# Mutating a minibinder against a Morganella SGNH/GDSL hydrolase

The target, an SGNH/GDSL hydrolase family protein from Morganella, has the sequence: MNETFYNWLAFVQRMPVSSADLIIVSLGANDGMATSAANPYSQKIRQFISVLKTRYPAASIIWVLPPSMKNTQTENTLVNTRRIISETAVIAGYAVFDPRPLTGWAWTYSVNGIVLRTADSIHYTPEAGKLISEQIYRTVRQN

The starting design is a 65-residue minibinder: MKDFFVYAFQEDDRVEIFILSDDDDDDEVEIEIPRDEDGKAVLVITRIRDKNGDEKTFLVLISNN

Computed backbone of the complex, before any changes:
């Protein structure tokens, strides 16, 4: 998990774009965290955000939290991941968006007749992506 | 935010991109997804230029599963 996040740091430094106005980070779904890993993970997040802010000083940054997962072992590891991302936001200075109030706090296949998750029980459908995008958009406009 | 928002999701082997705006003017949109040789990340770059020549750049970083 830390190695994957380190690869994102190198990736950001290589990105072929010189400016940005909004950066949305949808990372962390593959970063199951034990409680003992909280400080190292938070430090990696802060380093990553610092690099983004240095390279893109005009950009607002929103971190979209990992989706609820059907697999219980995976979901249990993501509880810490979401907490660490959310707590680190105060120090590192980015906004957090949690899709779970919209999609279900626990993994939910469909809401109000709209199928939100694909057959793999992991990814969002296009319909879910639209609903999430619209809600983030409304949140950004109000601020 | 000048009336634009861009988000993207990975669904299986494709990336779905959503561009949201209050405005239905003829804006120019450019989308670039750079090749990542490590295969562990997806970056979606969206540039939107409105009719007044104002340009906004949106970055979405997604973990590759």
């Amino acid at each position: 998990m830390n190695e994957t996040f380190y690869n994102w740091l190198a990736f950001v430094q290589r990105m072929p774009v010189s400016s940005a106005d909004l950066i949305i980070v949808s990372l962390g779904a593959n970063d199951g965290m034990a409680t003992s890993a909280a400080n190292p993970y938070s430090q990696k997040i802060r380093q990553f955000i610092s690099v983004l802010k240095t390279r893109y000083p005009a950009a607002s940054i929103i971190w979209v939290l990992p989706p609820s997962m059907k697999n219980t072992q995976t979901e249990n590891t993501l509880v810490n991941t979401r907490r660490i991302i959310s707590e680190t936001a105060v120090i590192a200075g980015y906004a957090v968006f949690d899709p779970r109030p919209l999609t279900g706090w626990a993994w939910t296949y469909s809401v109000n007749g709209i199928v939100l998750r694909t057959a793999d029980s992991i990814h969002y459908t296009p319909e879910a992506g639209k609903l999430i995008s619209e809600q983030i958009y409304r949140t950004v406009r109000q601020n | 935010m000048k009336d634009f928002f861009v988000y993207a999701f990975q669904e299986d082997d494709r990336v779905e991109i959503f561009i949201l705006s209050d405005d239905d003017d003829d804006d120019e949109v450019e989308i670039e997804i750079p090749r990542d040789e490590d295969g562990k990340a997806v970056l979606v770059i969206t540039r939107i230029r409105d009719k007044n020549g104002d340009e906004k750049t949106f970055l979405v970083l997604i973990s590759n599963n």

The binder's fifth strand pairs, backbone to backbone, with the target strand around Leu22 and Ile24. Its first and second strands lie against the target helix running through Gly129, Ser133 and Tyr137, while its fourth meets target Phe11, Met15 and Val17. All structures and binding changes described here are computed predictions, not experimental observations. Each mutant is built on, and compared with, the best design so far, called the incumbent.

## Ile45 to Leu and Phe58 to Tyr

Ile45 to Leu with Phe58 to Tyr leaves a much weaker predicted binder. Leu45 keeps isoleucine's contact with target Val17 but loses Pro16, and Tyr58 rests on target Leu22 as phenylalanine did. Altered branching or a hydroxyl in nonpolar surroundings could be costly, but these small contact changes hardly explain the loss.

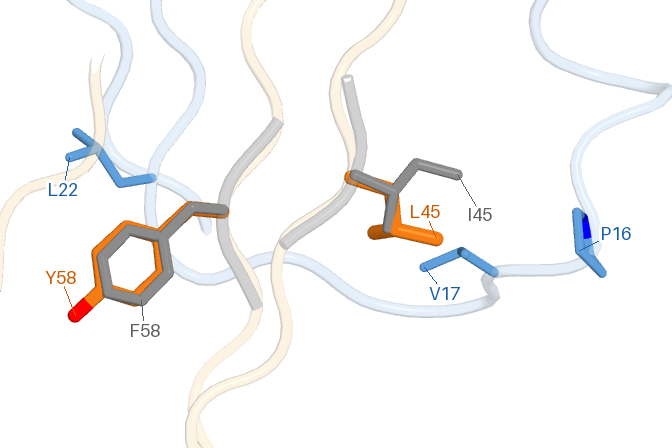
Ile45 to Leu and Phe58 to Tyr beside target Pro16, Val17 and Leu22, with old side chains gray, new ones orange and target residues blue. Throughout, dashed lines are the polar contacts of just the one model drawn; the text counts only contacts that most of the models share.

## Phe5 to Gln and Leu43 to Met

Phe5 to Gln and Leu43 to Met together seem inconsequential for predicted binding. Gln5 retains target Ile136 and Tyr137 but gives up Leu22, Ile24 and Ser133, while Met43 takes over leucine's contacts with target Phe11 and Met15. The ring at position 5 appears dispensable, unless the methionine masks its loss.

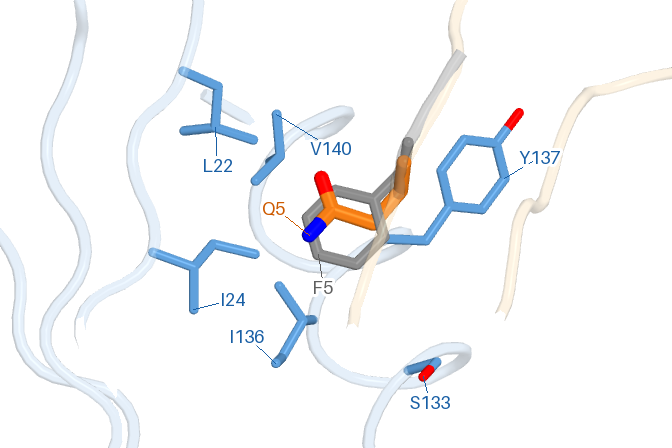
Phe5 to Gln among target Leu22, Ile24, Ser133, Ile136 and Tyr137.

## Phe9 to Gln and Ser63 to Glu

Phe9 to Gln with Ser63 to Glu is a predicted improvement on the incumbent. On the first strand, Gln9 trades the ring's contacts with target Tyr124, Gly129 and Ile132 for a hydrogen bond to the backbone of target Thr125. Ser63 only grazed the neighboring target loop, whereas Glu63 lies against its Leu27 and Asn30 and hydrogen-bonds to the backbone of Gly28 and Ala29, despite the like charge of target Asp31 nearby.

Exposed loop backbone offers partners for long polar side chains, which may explain the gain, though neither mutation can be credited alone. Both are carried forward.

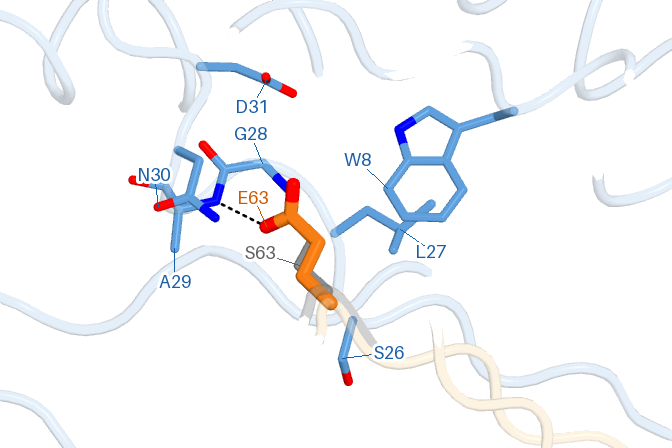
Ser63 to Glu beside the target loop from Ser26 to Asp31.

## Thr57 to Tyr and Leu61 to Met

By the model's reckoning, the mutant combining Thr57 to Tyr and Leu61 to Met binds far more weakly than the incumbent. Both positions keep their backbone bonds to the target strand. Tyr57 exchanges target Ser19 and Ala20 for Val17, and Met61 reaches beyond target Phe48 to Met15 and Leu52. Longer side chains may fit poorly along this seam, so extra contacts need not help.

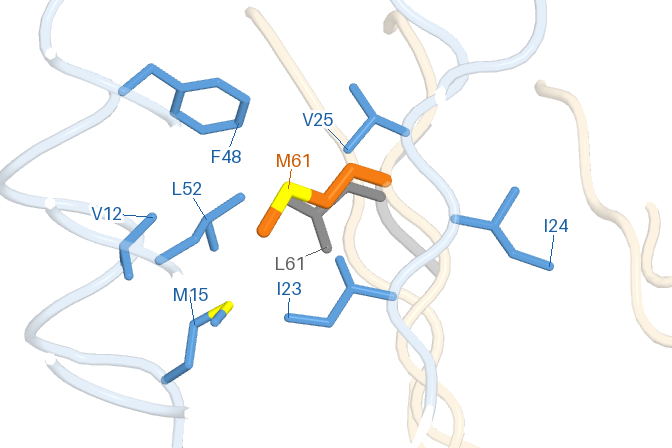
Leu61 to Met near target Met15, Phe48 and Leu52.

## Phe5 to Leu

Phe5 to Leu improves predicted binding. Leucine keeps the contacts with Ser133, Ile136 and Tyr137 on the target helix and withdraws from target Leu22 and Ile24. Considered alongside the earlier glutamine, this suggests that reaching the target strand is unnecessary and that a compact hydrophobic group suits the helix face. This mutant becomes the incumbent.

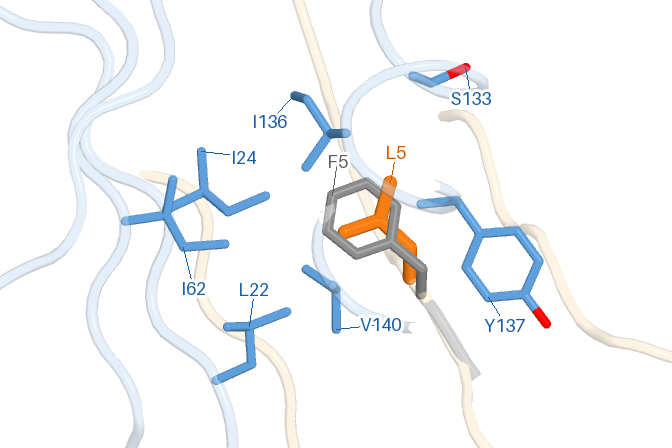
Phe5 to Leu between target Leu22 and Ile24 and helix residues Ser133, Ile136 and Tyr137.

## Phe4 to Met and Asp36 to Val

As a result of Phe4 to Met and Asp36 to Val, much predicted affinity is lost. Met4 settles against target Tyr137, which phenylalanine only brushed, but Val36 loses aspartate's contact with target Phe11 and finds no stable replacement. Binder Leu5 also leaves target Ser133, and binder Tyr7 leaves target Ile24 and Ile132, hinting that the first strand is displaced.

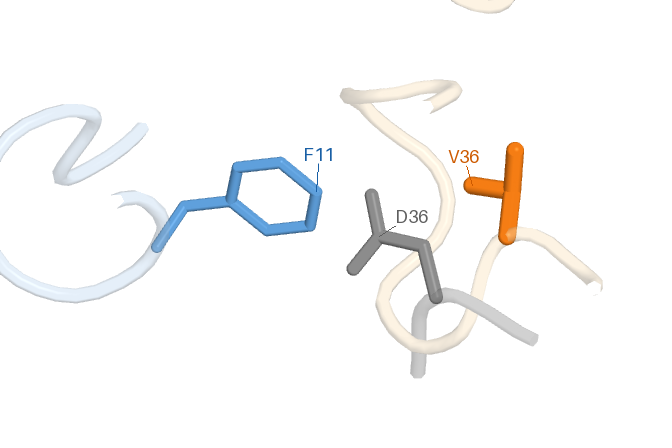
Asp36 to Val near target Phe11.

## Val60 to Leu and Leu61 to Met

Val60 to Leu with Leu61 to Met makes a far weaker binder in the prediction. Leu60 still meets target Ile24, and Met61 adds target Ile23 and Leu52 to leucine's Trp8 and Phe48. Meanwhile, binder Leu5 loses target Ser133 and Ile136. Added length on the pairing strand may disturb the fit elsewhere, although methionine, never tried alone, cannot be singled out.

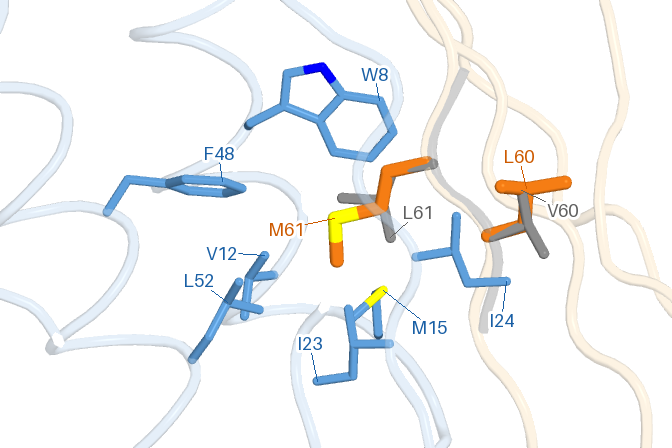
Val60 to Leu and Leu61 to Met among target Trp8, Ile23, Ile24, Phe48 and Leu52.

## Val60 to Asn

Val60 to Asn appears strongly unfavorable to predicted binding. Valine rested on target Ile24, but the mutant cannot be placed reliably on the target, so its contacts are unknown. Valine is nonpolar and, being branched at the beta carbon, favors strand geometry. Asparagine has neither property and leucine only the first, so both properties may matter here.

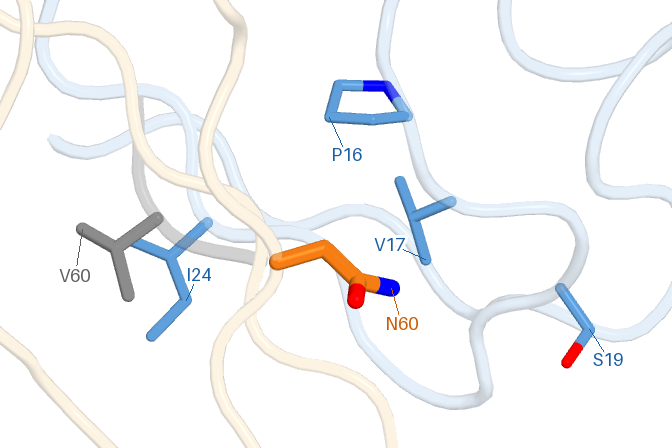
Val60 to Asn near target Ile24, with the mutant laid onto the incumbent's pose.

## Gln9 to Arg and Asp36 to Glu

Gln9 to Arg with Asp36 to Glu is a large predicted regression. In the incumbent, Gln9 bonds to the backbone of target Thr125 and Asp36 touches target Phe11. The mutant has no dependable modelled arrangement, so contacts cannot show whether the bulky, charged arginine or the lengthened acid is responsible.

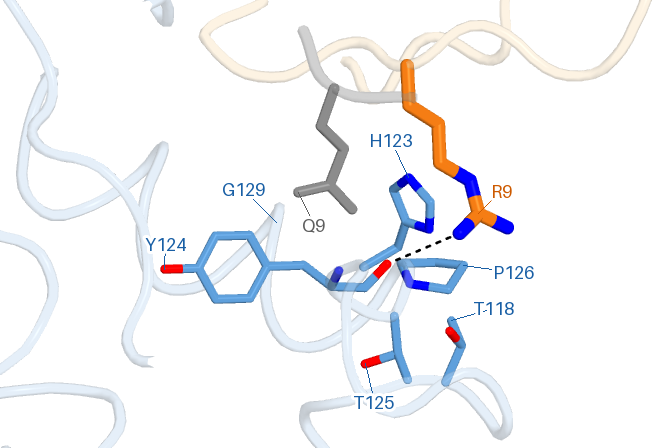
Gln9 to Arg near target His123, Tyr124, Thr125 and Pro126.

## Leu61 to Ile

The model rates the Leu61 to Ile mutant a much weaker binder than the incumbent. The backbone bonds to target Ile24 and Ser26 survive, but the side chain leaves target Trp8 and Phe48 for Phe11 and Leu27. Binder Tyr7 also slips off target Ile24 and Ser133. Because leucine and isoleucine are isomers, shape is the likely cause.

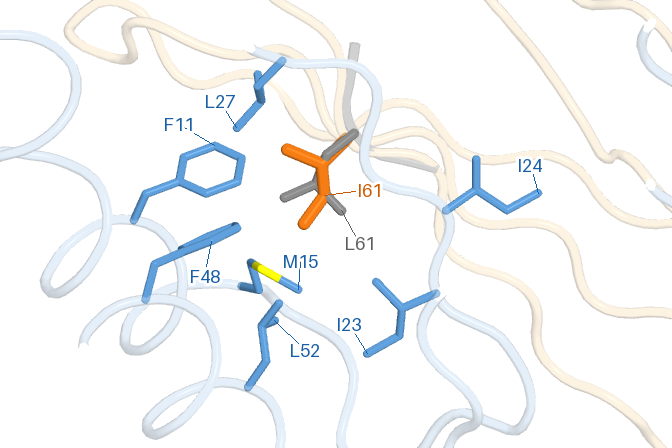
Leu61 to Ile among target Phe11, Leu27 and Phe48.

## Leu61 to Val

Leu61 to Val greatly weakens predicted binding. Like isoleucine, valine keeps the backbone pairing but exchanges target Trp8 and Phe48 for Phe11 and Leu27. Branching next to the backbone seems to misdirect the side chain. Methionine reached Phe48 and still featured in poor mutants, so the pocket may require leucine's particular combination of length and a forked tip.

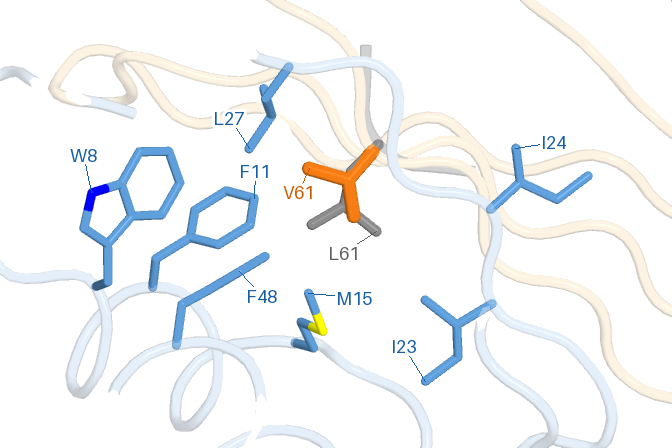
Leu61 to Val among target Trp8, Phe11, Leu27 and Phe48.

## Phe18 to Tyr

With Phe18 to Tyr, predicted affinity is neither gained nor lost. The ring, on the second strand, still covers target Gly129, Lys130 and Ser133, and the hydroxyl adds a hydrogen bond to the backbone of target Pro126. That bond may merely repay the cost of removing water from the hydroxyl. The incumbent keeps phenylalanine.

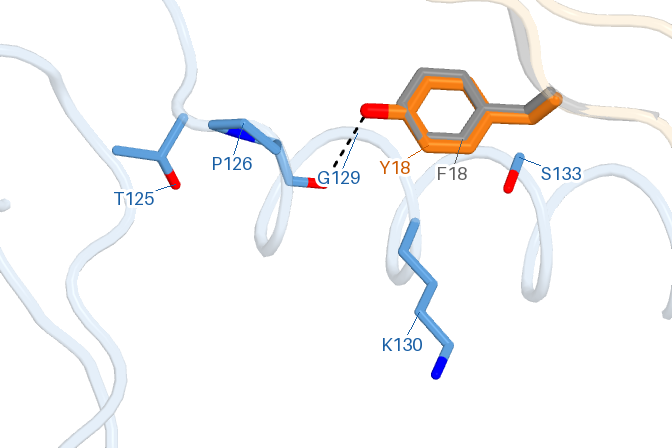
Phe18 to Tyr beside target Pro126, Gly129, Lys130 and Ser133.

## Phe18 to Leu

Phe18 to Leu leaves the binder weaker in the model. Leucine holds on to target Lys130 but loses Gly129 and Ser133. These small residues leave a flat patch on the helix, which either aromatic ring can apparently cover and leucine cannot.

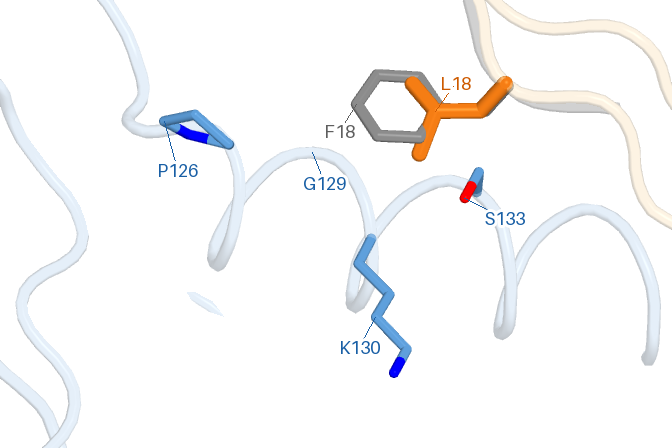
Phe18 to Leu over target Gly129, Lys130 and Ser133.

## Pro34 to Glu and Val42 to Ile

Pro34 to Glu and Val42 to Ile together prove favorable to predicted binding. Glu34 touches target Pro16, as proline did. On the fourth strand, where valine had no lasting contact, Ile42 meets target Tyr6, Trp8 and Phe11. Hydrophobic contact with this aromatic cluster is a plausible source of the gain, but the mutations are not separated, and binder Glu11 also gains a hydrogen bond to target Thr118. Both mutations enter the incumbent.

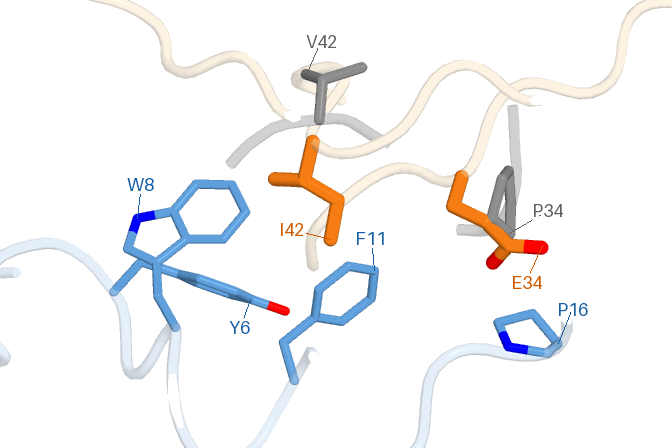
Pro34 to Glu and Val42 to Ile with target Tyr6, Trp8, Phe11 and Pro16.

## Ser21 to Gly

Ser21 to Gly amounts to no predicted change from the incumbent, which is retained. Either loop residue only skims target Tyr137. Neighboring binder Asp22 loses its hydrogen bonds to that tyrosine and its salt bridge with target Arg141, suggesting that these polar links contribute little.

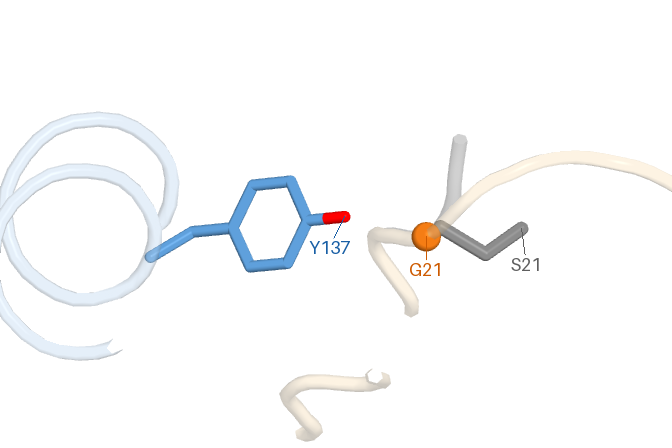
Ser21 to Gly near target Tyr137.

## Tyr7 to Phe and Gln10 to Leu

By the model's estimate, Tyr7 to Phe with Gln10 to Leu binds about as well as the incumbent. Phe7 preserves tyrosine's contacts with target Ile24, Ile132, Ser133 and Ile136, and position 10 remains at the fringe of target His123. The ring at position 7 probably matters more than its hydroxyl. Neither mutation is kept.

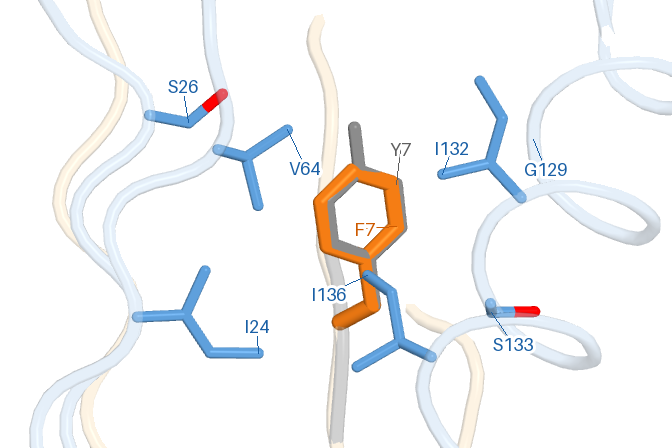
Tyr7 to Phe among target Ile24, Ile132, Ser133 and Ile136.

## Glu63 to Gln

Glu63 to Gln has no appreciable effect on predicted binding, and glutamate stays. Glutamine still lies against target Leu27 and Asn30 and bonds to the backbone of Gly28. It loses the hydrogen bonds to target Ala29 and Asn30 but gains a backbone bond with target Ser26. Reach and polarity seem more important here than charge.

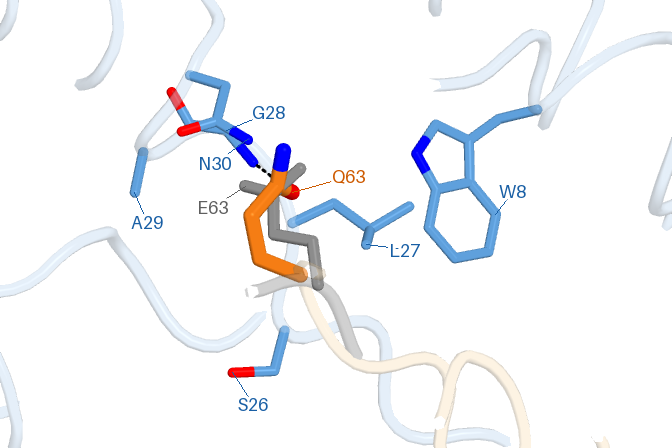
Glu63 to Gln beside the target loop from Ser26 to Asn30.

## The final design

The best design carries Phe5 to Leu, Phe9 to Gln, Pro34 to Glu, Val42 to Ile and Ser63 to Glu. It is predicted to bind far better than the starting design, and its interface is modelled with confidence.

Its sequence is: MKDFLVYAQQEDDRVEIFILSDDDDDDEVEIEIERDEDGKAILVITRIRDKNGDEKTFLVLIENN

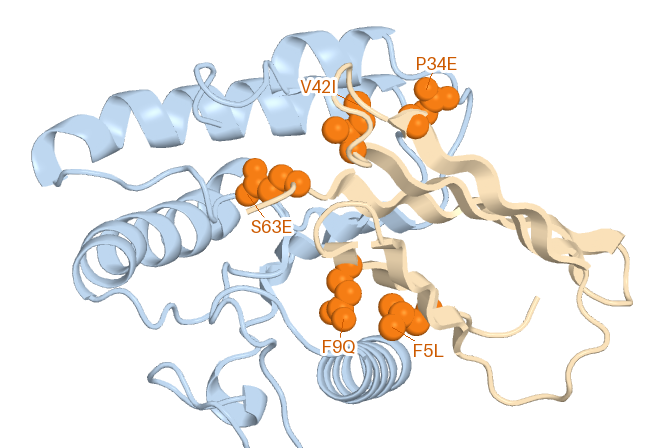
The final complex, with the target pale blue, the binder pale orange and side chains that differ from the start shown as orange spheres.

## What this target wants from a binder

The predictions favor a binder whose residues 57 to 61 pair with the target strand and fit closely on either side of it. They prefer Val60 against target Ile24 and Leu61 against target Trp8 and Phe48. Against the target helix, they favor leucine at binder position 5 and an aromatic ring at 18, and accept either tyrosine or phenylalanine at 7.

On the evidence of paired mutations, they also favor Ile42 against the target's aromatic cluster, together with Glu34, and polar side chains that reach target loop backbone: glutamine at 9 and glutamate or glutamine at 63.

They argue against asparagine at binder position 60, beta-branched residues at 61 and leucine in place of the ring at 18. Lengthening side chains along the pairing strand and replacing Asp36 also look risky, although those changes were made only in pairs. Overall, the predictions favor a matching shape over simply adding contacts.